The target was an AraC-like DNA-binding protein from Luteibacter rhizovicinus, possibly a single domain of it. The site combined helical surface with neighbouring loops, and the binder was an antibody Fv. Every structure and binding outcome here was computed, and none was measured.

Target sequence: MPAIDPRYRRIKSYIEKNLDDSELDAASIQAVFGLSRATLYRLFDEVGGITRYIRDSRLTAAYNHLQQHPSCNLTWLLYELGFASERQFQRSFRARFGVSPAQWRERCRHREDGYECVLDFA

Starting design: VH: QVQLVQSGAEVKKPGASVKVSCKASGYSSALPFMNWVRQAPGQGLEWIGVILAPIGETWLDQKFKDRVTITVDKSTSTAYMELSSLRSEDTAVYYCARFRKLHPEKNYWGQGTLVTVSS VL: EIVLTQSPATLSLSPGERATLSCRASESVSSGGTSYLNWFQQKPGQPPKLLIHAASTLQSGVPSRFSGSGSGTDFTLTISSLEPEDFAVYFCQQNYKLPLTFGGGTKVEIK

In silico complex, binder last:
Amino acid sequence: MPAIDPRYRRIKSYIEKNLDDSELDAASIQAVFGLSRATLYRLFDEVGGITRYIRDSRLTAAYNHLQQHPSCNLTWLLYELGFASERQFQRSFRARFGVSPAQWRERCRHREDGYECVLDFA
Amino acid sequence: QVQLVQSGAEVKKPGASVKVSCKASGYSSALPFMNWVRQAPGQGLEWIGVILAPIGETWLDQKFKDRVTITVDKSTSTAYMELSSLRSEDTAVYYCARFRKLHPEKNYWGQGTLVTVSS
Amino acid sequence: EIVLTQSPATLSLSPGERATLSCRASESVSSGGTSYLNWFQQKPGQPPKLLIHAASTLQSGVPSRFSGSGSGTDFTLTISSLEPEDFAVYFCQQNYKLPLTFGGGTKVEIK
């Protein structure tokens, strides 16, 4: 199980704390932890690789945030979470969840009656 | 270690303009938002506005929208706030700051820039 | 615009005493179980320093004598036993809606 290796847990924690850094990628993690590319990818093999793990972590954070704050400004959210562009965010979110960020937000807005995100226009 | 380093103090006459710079270094240079806040002597804090650096979009407090321009130079990781038509009540310390909603613990302030407007 | 009203404007206290500072918002700054209310400490000639985020979560390195509480519109900062370095001005800030707003501050001064 990948959770047994202490380097996996340290790198996972580092990723979760640094999702907002658009420069966070396999190369930057290699530099921080002093790891070869092969070693880093092997550590994250069971989750589909380090690059996929980072992307999925950002997408999960976006999904959860929209659930809690359904009026949230999508442009603000994607950049707060370290996505490089709106196009990348939209495509990845739909691929992962089967709906667009706006569609998910709209479903959550009906469920969370009356709440609005402060950052609709941040 | 994240640092926001601002330009030095300025003395201006009424009617002039001032442009304050804020250079981000270290980790904060990748953060997308830069806020500007001011504090008149002995007074509280007043938010001026924010820029979203990747696209250059700004949101300004209505009080300032006709006199403030906030910009960013991404190549130098430097944000600018320009305030025009200065009045004596614009005398204040001007701060750049990073405020985060999703990571509120990642909160950073510049050292402040004193702008004195006197005749 | 969300107005933050802090009270009292000034607290005159001695080291070792308990300080209780209030921040009231003109509308709720809480959503989804999260309160977007921060507390800052400011000493003369320095930028504000974040002490507490999300109403009650202490920043790393902030002493445990500081605590925050409240939700919705009513928030409290407590310093259980004042130390000499705690005599400063304290501001609340909401990061819920633009424009971002700050309270007028509470000055904690030595009696």

Residues are numbered sequentially along each chain, not by an antibody scheme. Binder residues are marked heavy or light, and unmarked residues belong to the target. In the starting model, the heavy chain reached both a helical stretch carrying W76, Y79, E80 and L81 and an acidic loop carrying D20 and D21, while light Y36 hydrogen-bonded to H69. Each mutant was made from and compared with the baseline, meaning the best design up to that point.

The outcome of heavy L52F, in CDR-H2, was a loss in predicted engagement. The leucine had rested against Y79, and the mutant could not be placed reliably on the target. A rigid ring may have been too bulky for that spot.

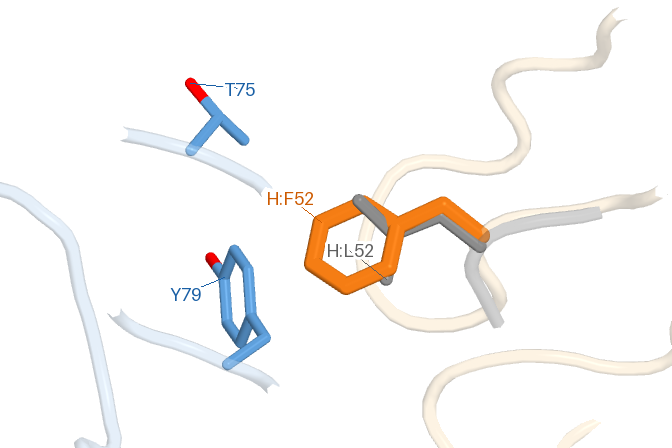
Heavy L52F is laid onto the earlier pose near T75 and Y79, with the old side chain gray, the new one orange and target residues blue. Here and below, any dashes link polar atoms that lie close in one sampled model; some don't hold up in repeat predictions, and the text doesn't count them.

Under heavy F33W, in CDR-H1, predicted affinity moved downward. The phenylalanine had lain against W76, whereas the tryptophan mutant had no dependable binding mode. Keeping an aromatic side chain was not enough, perhaps because the larger indole did not fit.

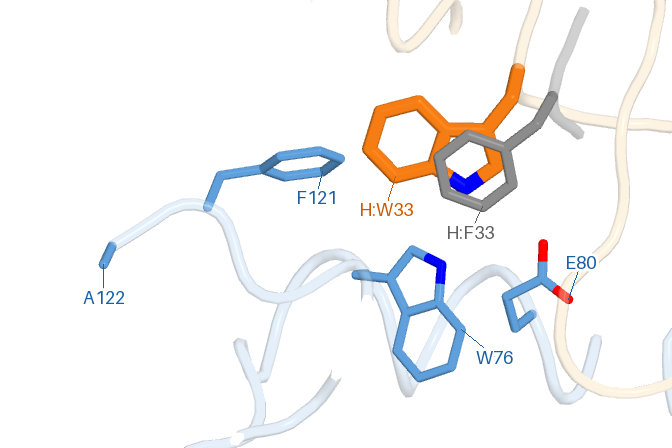
Heavy F33W is shown with W76, E80, F121 and A122.

Heavy P54V, in CDR-H2, led to a predicted affinity loss. The proline had contacted Y79, and with valine the placement became uncertain. The two are similar in size, so proline's shape or its restraint on the backbone may have mattered.

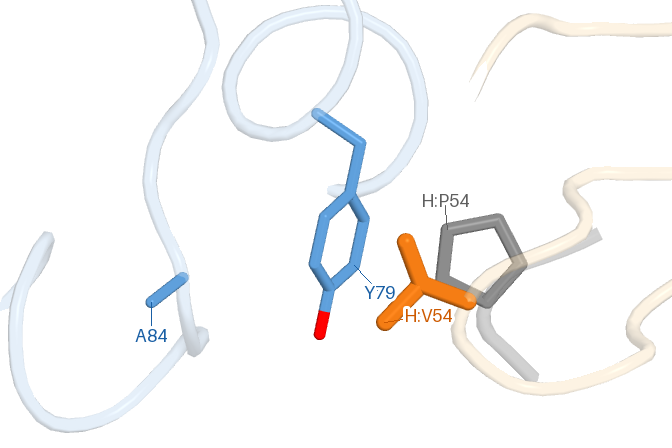
Heavy P54V is shown with Y79 and A84.

In silico, heavy Y27W lowered affinity for the target. This CDR-H1 tyrosine had sat against D21, and no trustworthy complex emerged with tryptophan. A larger ring without the hydroxyl may have suited the acidic loop less well.

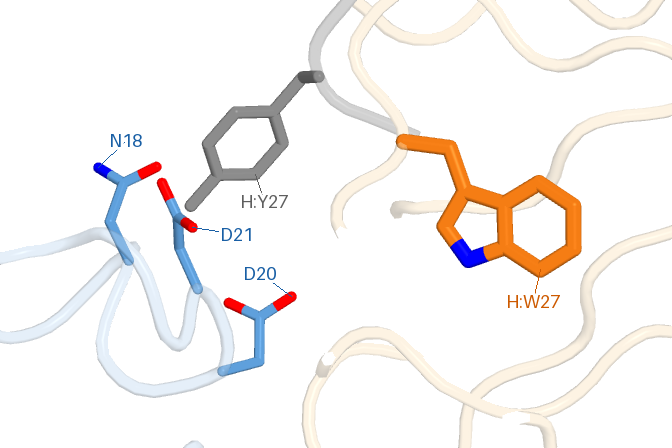
Heavy Y27W is laid onto the earlier pose beside N18, D20 and D21.

Heavy R100G, in CDR-H3, was predicted to bind more tightly than the baseline and replaced it. The arginine had formed salt bridges with D20 and E80 and a hydrogen bond to the E80 backbone. Glycine only grazed E80, while heavy L31 gained contact with D20. The lost bonds make this hard to explain from contacts, though removing a long side chain may have let the loop settle better.

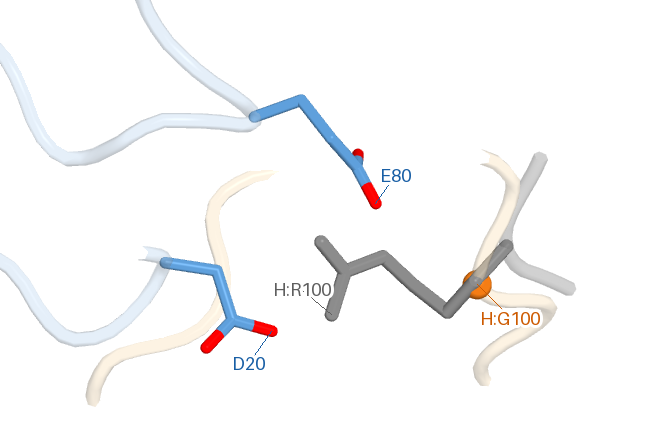
Heavy R100G is shown with D20 and E80.

The outcome of heavy L102K for predicted engagement was a large loss. This CDR-H3 leucine had nestled among H65, W76, E80 and L81, and the lysine mutant could not be positioned with any certainty. Burying a charge there probably cost more than pairing with E80 could repay.

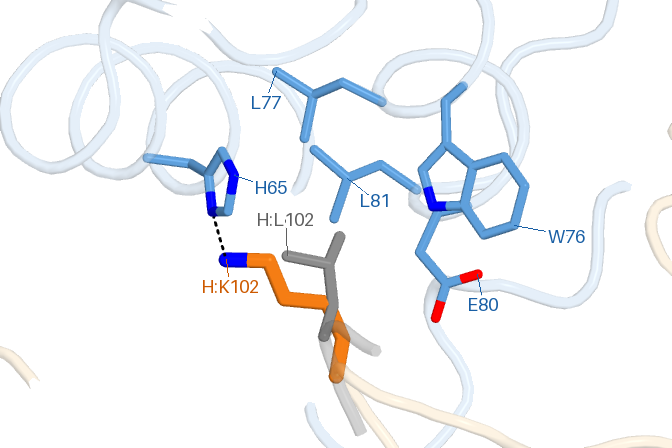
Heavy L102K is shown with H65, W76, L77, E80 and L81.

Under heavy F33R, predicted affinity fell sharply. The ring that had met W76 gave way to a flexible, charged chain, and the model found no reliable arrangement. As with lysine at heavy 102, nearby E80 did not rescue a cation replacing a nonpolar contact.

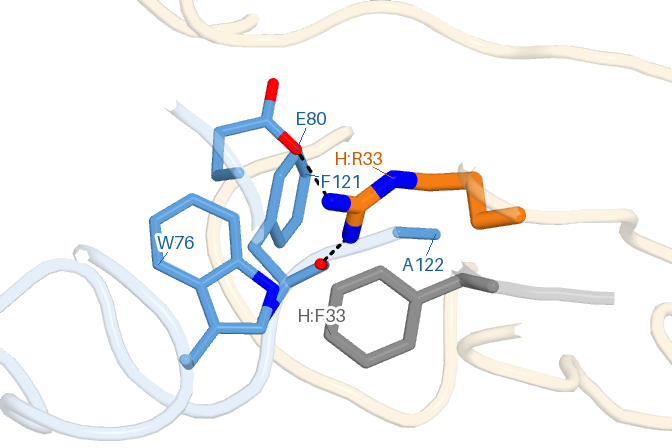
Heavy F33R is shown with W76, E80, F121 and A122.

Heavy F33W, now on the baseline carrying heavy G100, gave a large predicted affinity loss. Again the phenylalanine's contact with W76 was traded for an uncertain pose. Together, the substitutions at heavy 33 suggested a need for a nonpolar ring of limited size.

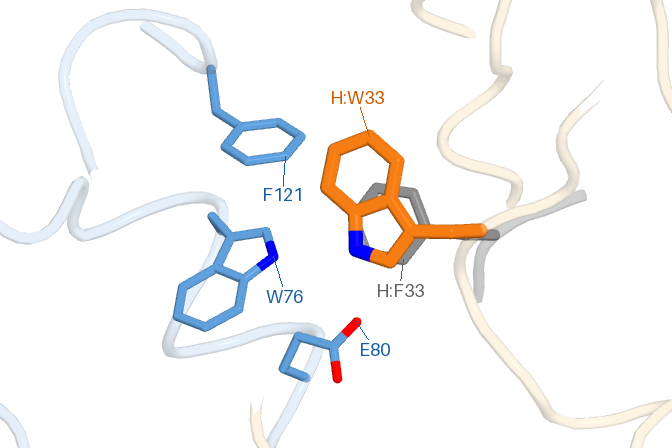
Heavy F33W in the heavy G100 background is shown with W76, E80 and F121.

In silico, heavy H103F, in CDR-H3, raised affinity, and the edit was carried forward. Histidine had touched K17 and D20. Phenylalanine kept both and added L19 and L81, suggesting that a nonpolar ring suited the leucines where loop and helix met. Heavy R98 also gained salt bridges to D20 and E80, and heavy K106 a hydrogen bond to N18, while heavy L31 left D20.

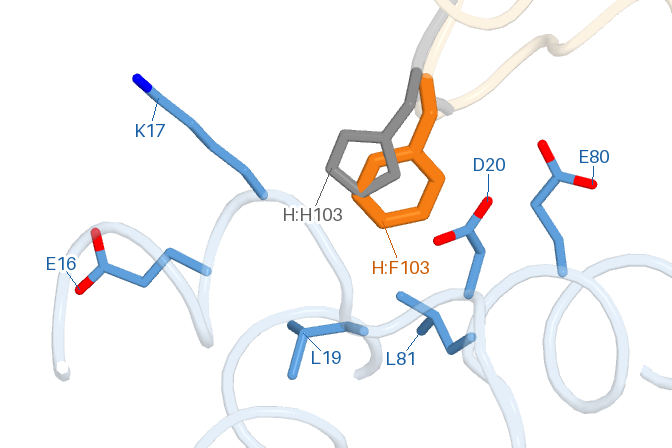
Heavy H103F is shown with E16, K17, L19, D20, E80 and L81.

Heavy K101I, in CDR-H3, was predicted to be tighter than the baseline and was kept. Both side chains lay against W76, and the backbone hydrogen bond to E80 was unchanged. Isoleucine plausibly covered the indole without the cost of sheltering a charge. New hydrogen bonds also ran from heavy Y27 to D20 and from the heavy F103 backbone to E80.

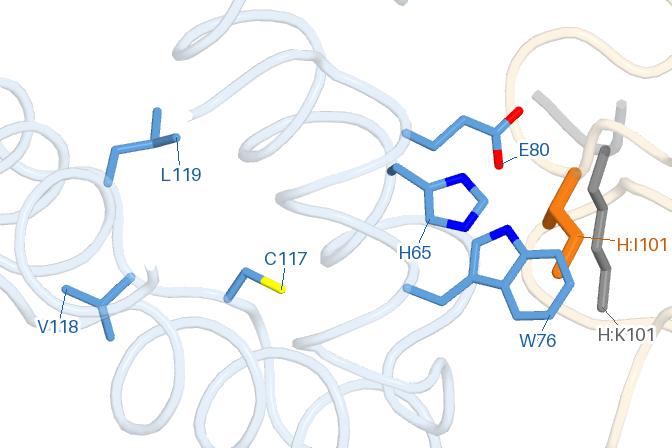
Heavy K101I is shown with H65, W76, E80, C117, V118 and L119.

The outcome of light N95G, in CDR-L3, was a loss in predicted engagement. Neither residue had a lasting contact with the target. Heavy P32 gained contact with Y79, but the newly formed hydrogen bonds from heavy Y27 and heavy F103 disappeared. The asparagine may have supported the binding loops indirectly.

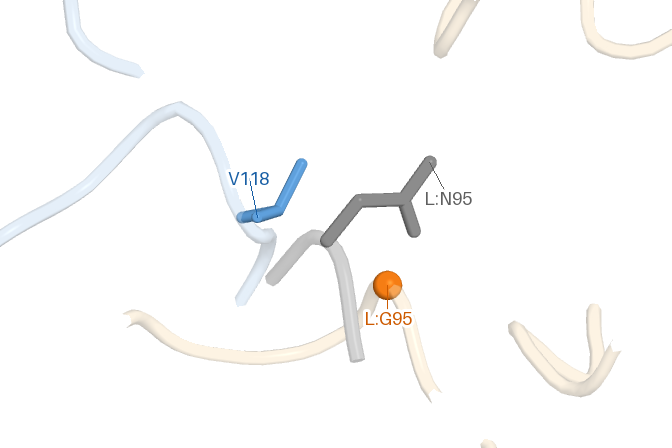
Light N95G is shown with V118.

Under heavy S29E, heavy F103L and light Y36F together, predicted affinity moved far downward. In CDR-H1, serine had brushed D20 and D21, whereas glutamate, perhaps repelled, made no consistent contact. Leucine at heavy 103 retained D20 but lost L19, E80 and L81, along with the backbone hydrogen bond. In CDR-L1, light F36 kept H69 but lost H65. The thinning at heavy 103 was the most visible change, but no edit was tested alone.

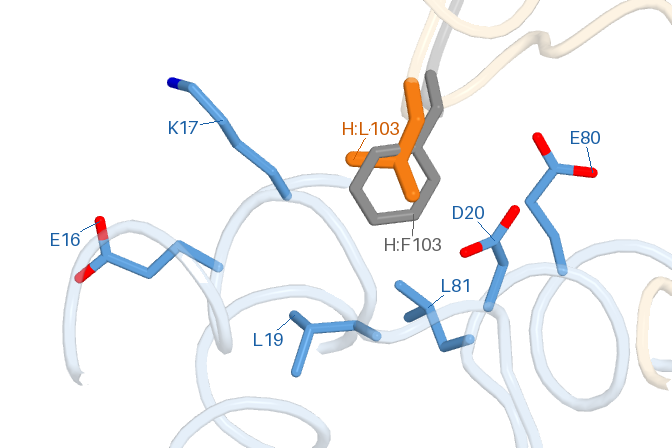
Heavy F103L is shown with E16, K17, L19, D20, E80 and L81.

Heavy S29F, heavy F99M and light L100F together gave a predicted affinity gain and formed the new baseline. Heavy F29 gave up the serine's faint contact with D20 and D21, and heavy M99 in CDR-H3 skimmed W76 as phenylalanine had. In CDR-L3, light F100 reached W76, which leucine had not held. Heavy Y27 lost its hydrogen bond to D20. The added aromatic contact was a plausible benefit, though the credit belonged to the set.

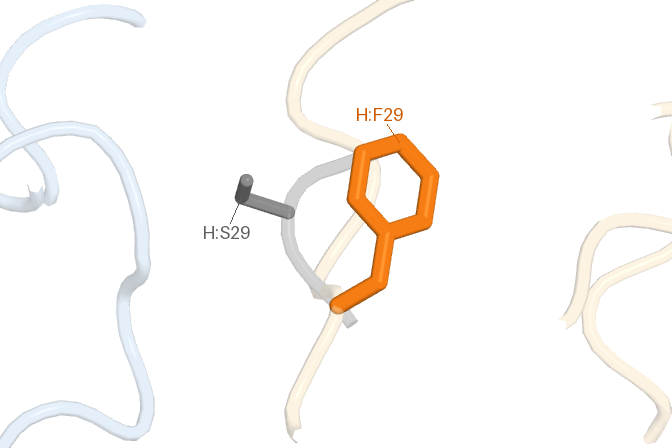
Heavy S29F is shown with the old binder laid onto the new pose and no target residue close enough to draw.

In silico, heavy I101L, heavy F103R and light V29L together greatly lowered affinity. Heavy L101 kept the W76 contact and backbone bond to E80, and light 29 in CDR-L1 stayed off the target. Heavy R103 exchanged the ring's contacts with K17, L19, D20, E80 and L81 for a hydrogen bond to the E16 backbone. The pose shifted, bringing heavy P32 onto Y79 but separating heavy L52 from T75, heavy K106 from N18 and light S31 from Q68. Losing the ring was a likely cause, though it was not isolated.

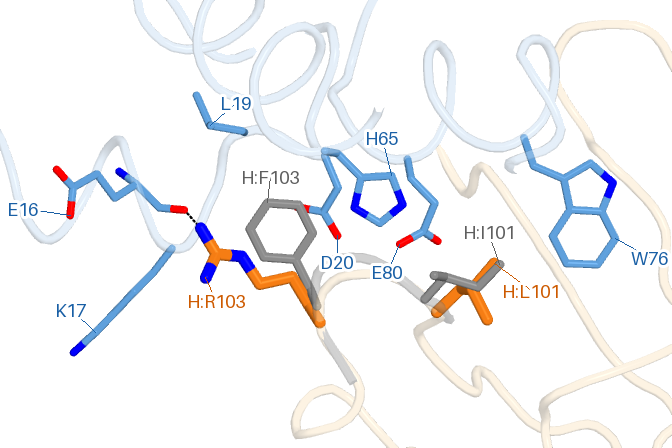
Heavy F103R and heavy I101L are shown with E16, K17, L19, D20, H65, W76 and E80.

Heavy A30R, in CDR-H1, was predicted to be about on par with the baseline and was not kept. Alanine had touched D21, while arginine contacted and formed salt bridges with both D21 and E23. Such pairs on a presumably exposed loop may have only repaid the cost of displacing water and ordering a long side chain.

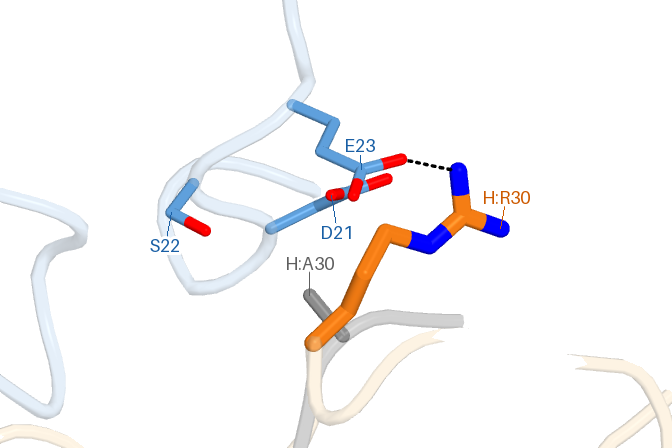
Heavy A30R is shown with D21, S22 and E23.

The outcome of heavy L52V, heavy P54Y and light Y96F together was a loss in predicted engagement. The shorter heavy V52 kept Y79 but lost T75, and heavy Y54 kept Y79 and added S22. In CDR-L3, light F96 preserved both the contact with H69 and the backbone hydrogen bond to it. Heavy F33 gained Y79 and heavy W59 gained T75, so the contacts did not readily explain the decline. It agreed with the earlier losses at heavy 52 and 54, without singling out either.

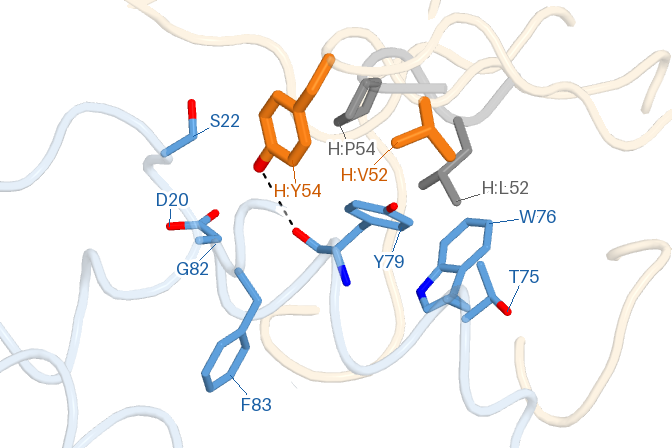
Heavy P54Y and heavy L52V are shown with D20, S22, T75, W76, Y79, G82 and F83.

The best design overall carried heavy S29F, F99M, R100G, K101I and H103F, plus light L100F. Its predicted binding was far better than the start's, and its interface was modelled with confidence.

Final design: VH: QVQLVQSGAEVKKPGASVKVSCKASGYSFALPFMNWVRQAPGQGLEWIGVILAPIGETWLDQKFKDRVTITVDKSTSTAYMELSSLRSEDTAVYYCARMGILFPEKNYWGQGTLVTVSS VL: EIVLTQSPATLSLSPGERATLSCRASESVSSGGTSYLNWFQQKPGQPPKLLIHAASTLQSGVPSRFSGSGSGTDFTLTISSLEPEDFAVYFCQQNYKLPFTFGGGTKVEIK

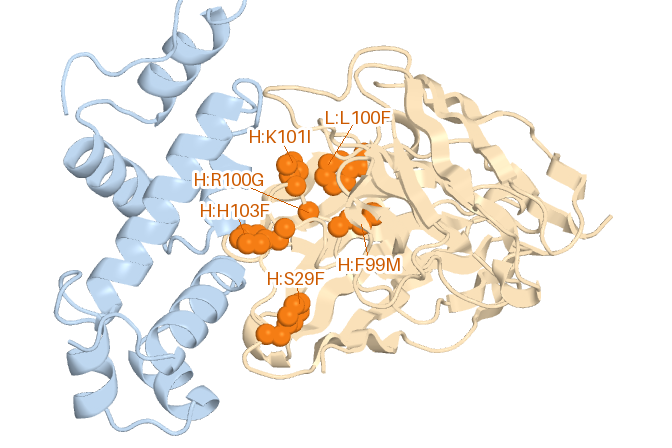
The final complex is shown with the target pale blue, the binder pale orange and side chains that differ from the start as orange spheres.

The predictions favored a nonpolar surround for W76, supplied by heavy F33, V50, W59 and I101 and light L98 and F100. In CDR-H3 they favored glycine at heavy 100, leucine at heavy 102 against H65, L77 and L81, and phenylalanine at heavy 103 reaching L19 and L81, with the backbone of heavy 101 to 103 hydrogen-bonding to E80. Y79 was best served by the original heavy L52 and P54, alongside heavy I55. Heavy R98 and K106 paired with D20, while light S31, G32, Y36 and Y96 held the edge formed by H65, Q68 and H69.

The predictions argued against charge at heavy 33, 101 or 102, larger rings at heavy 27, 33 or 52, and glycine at light 95. Combinations that gave up heavy F103 also fared badly. Salt bridges alone were a poor guide on this acidic site, where close nonpolar fit around W76 and L81 appeared to count for more.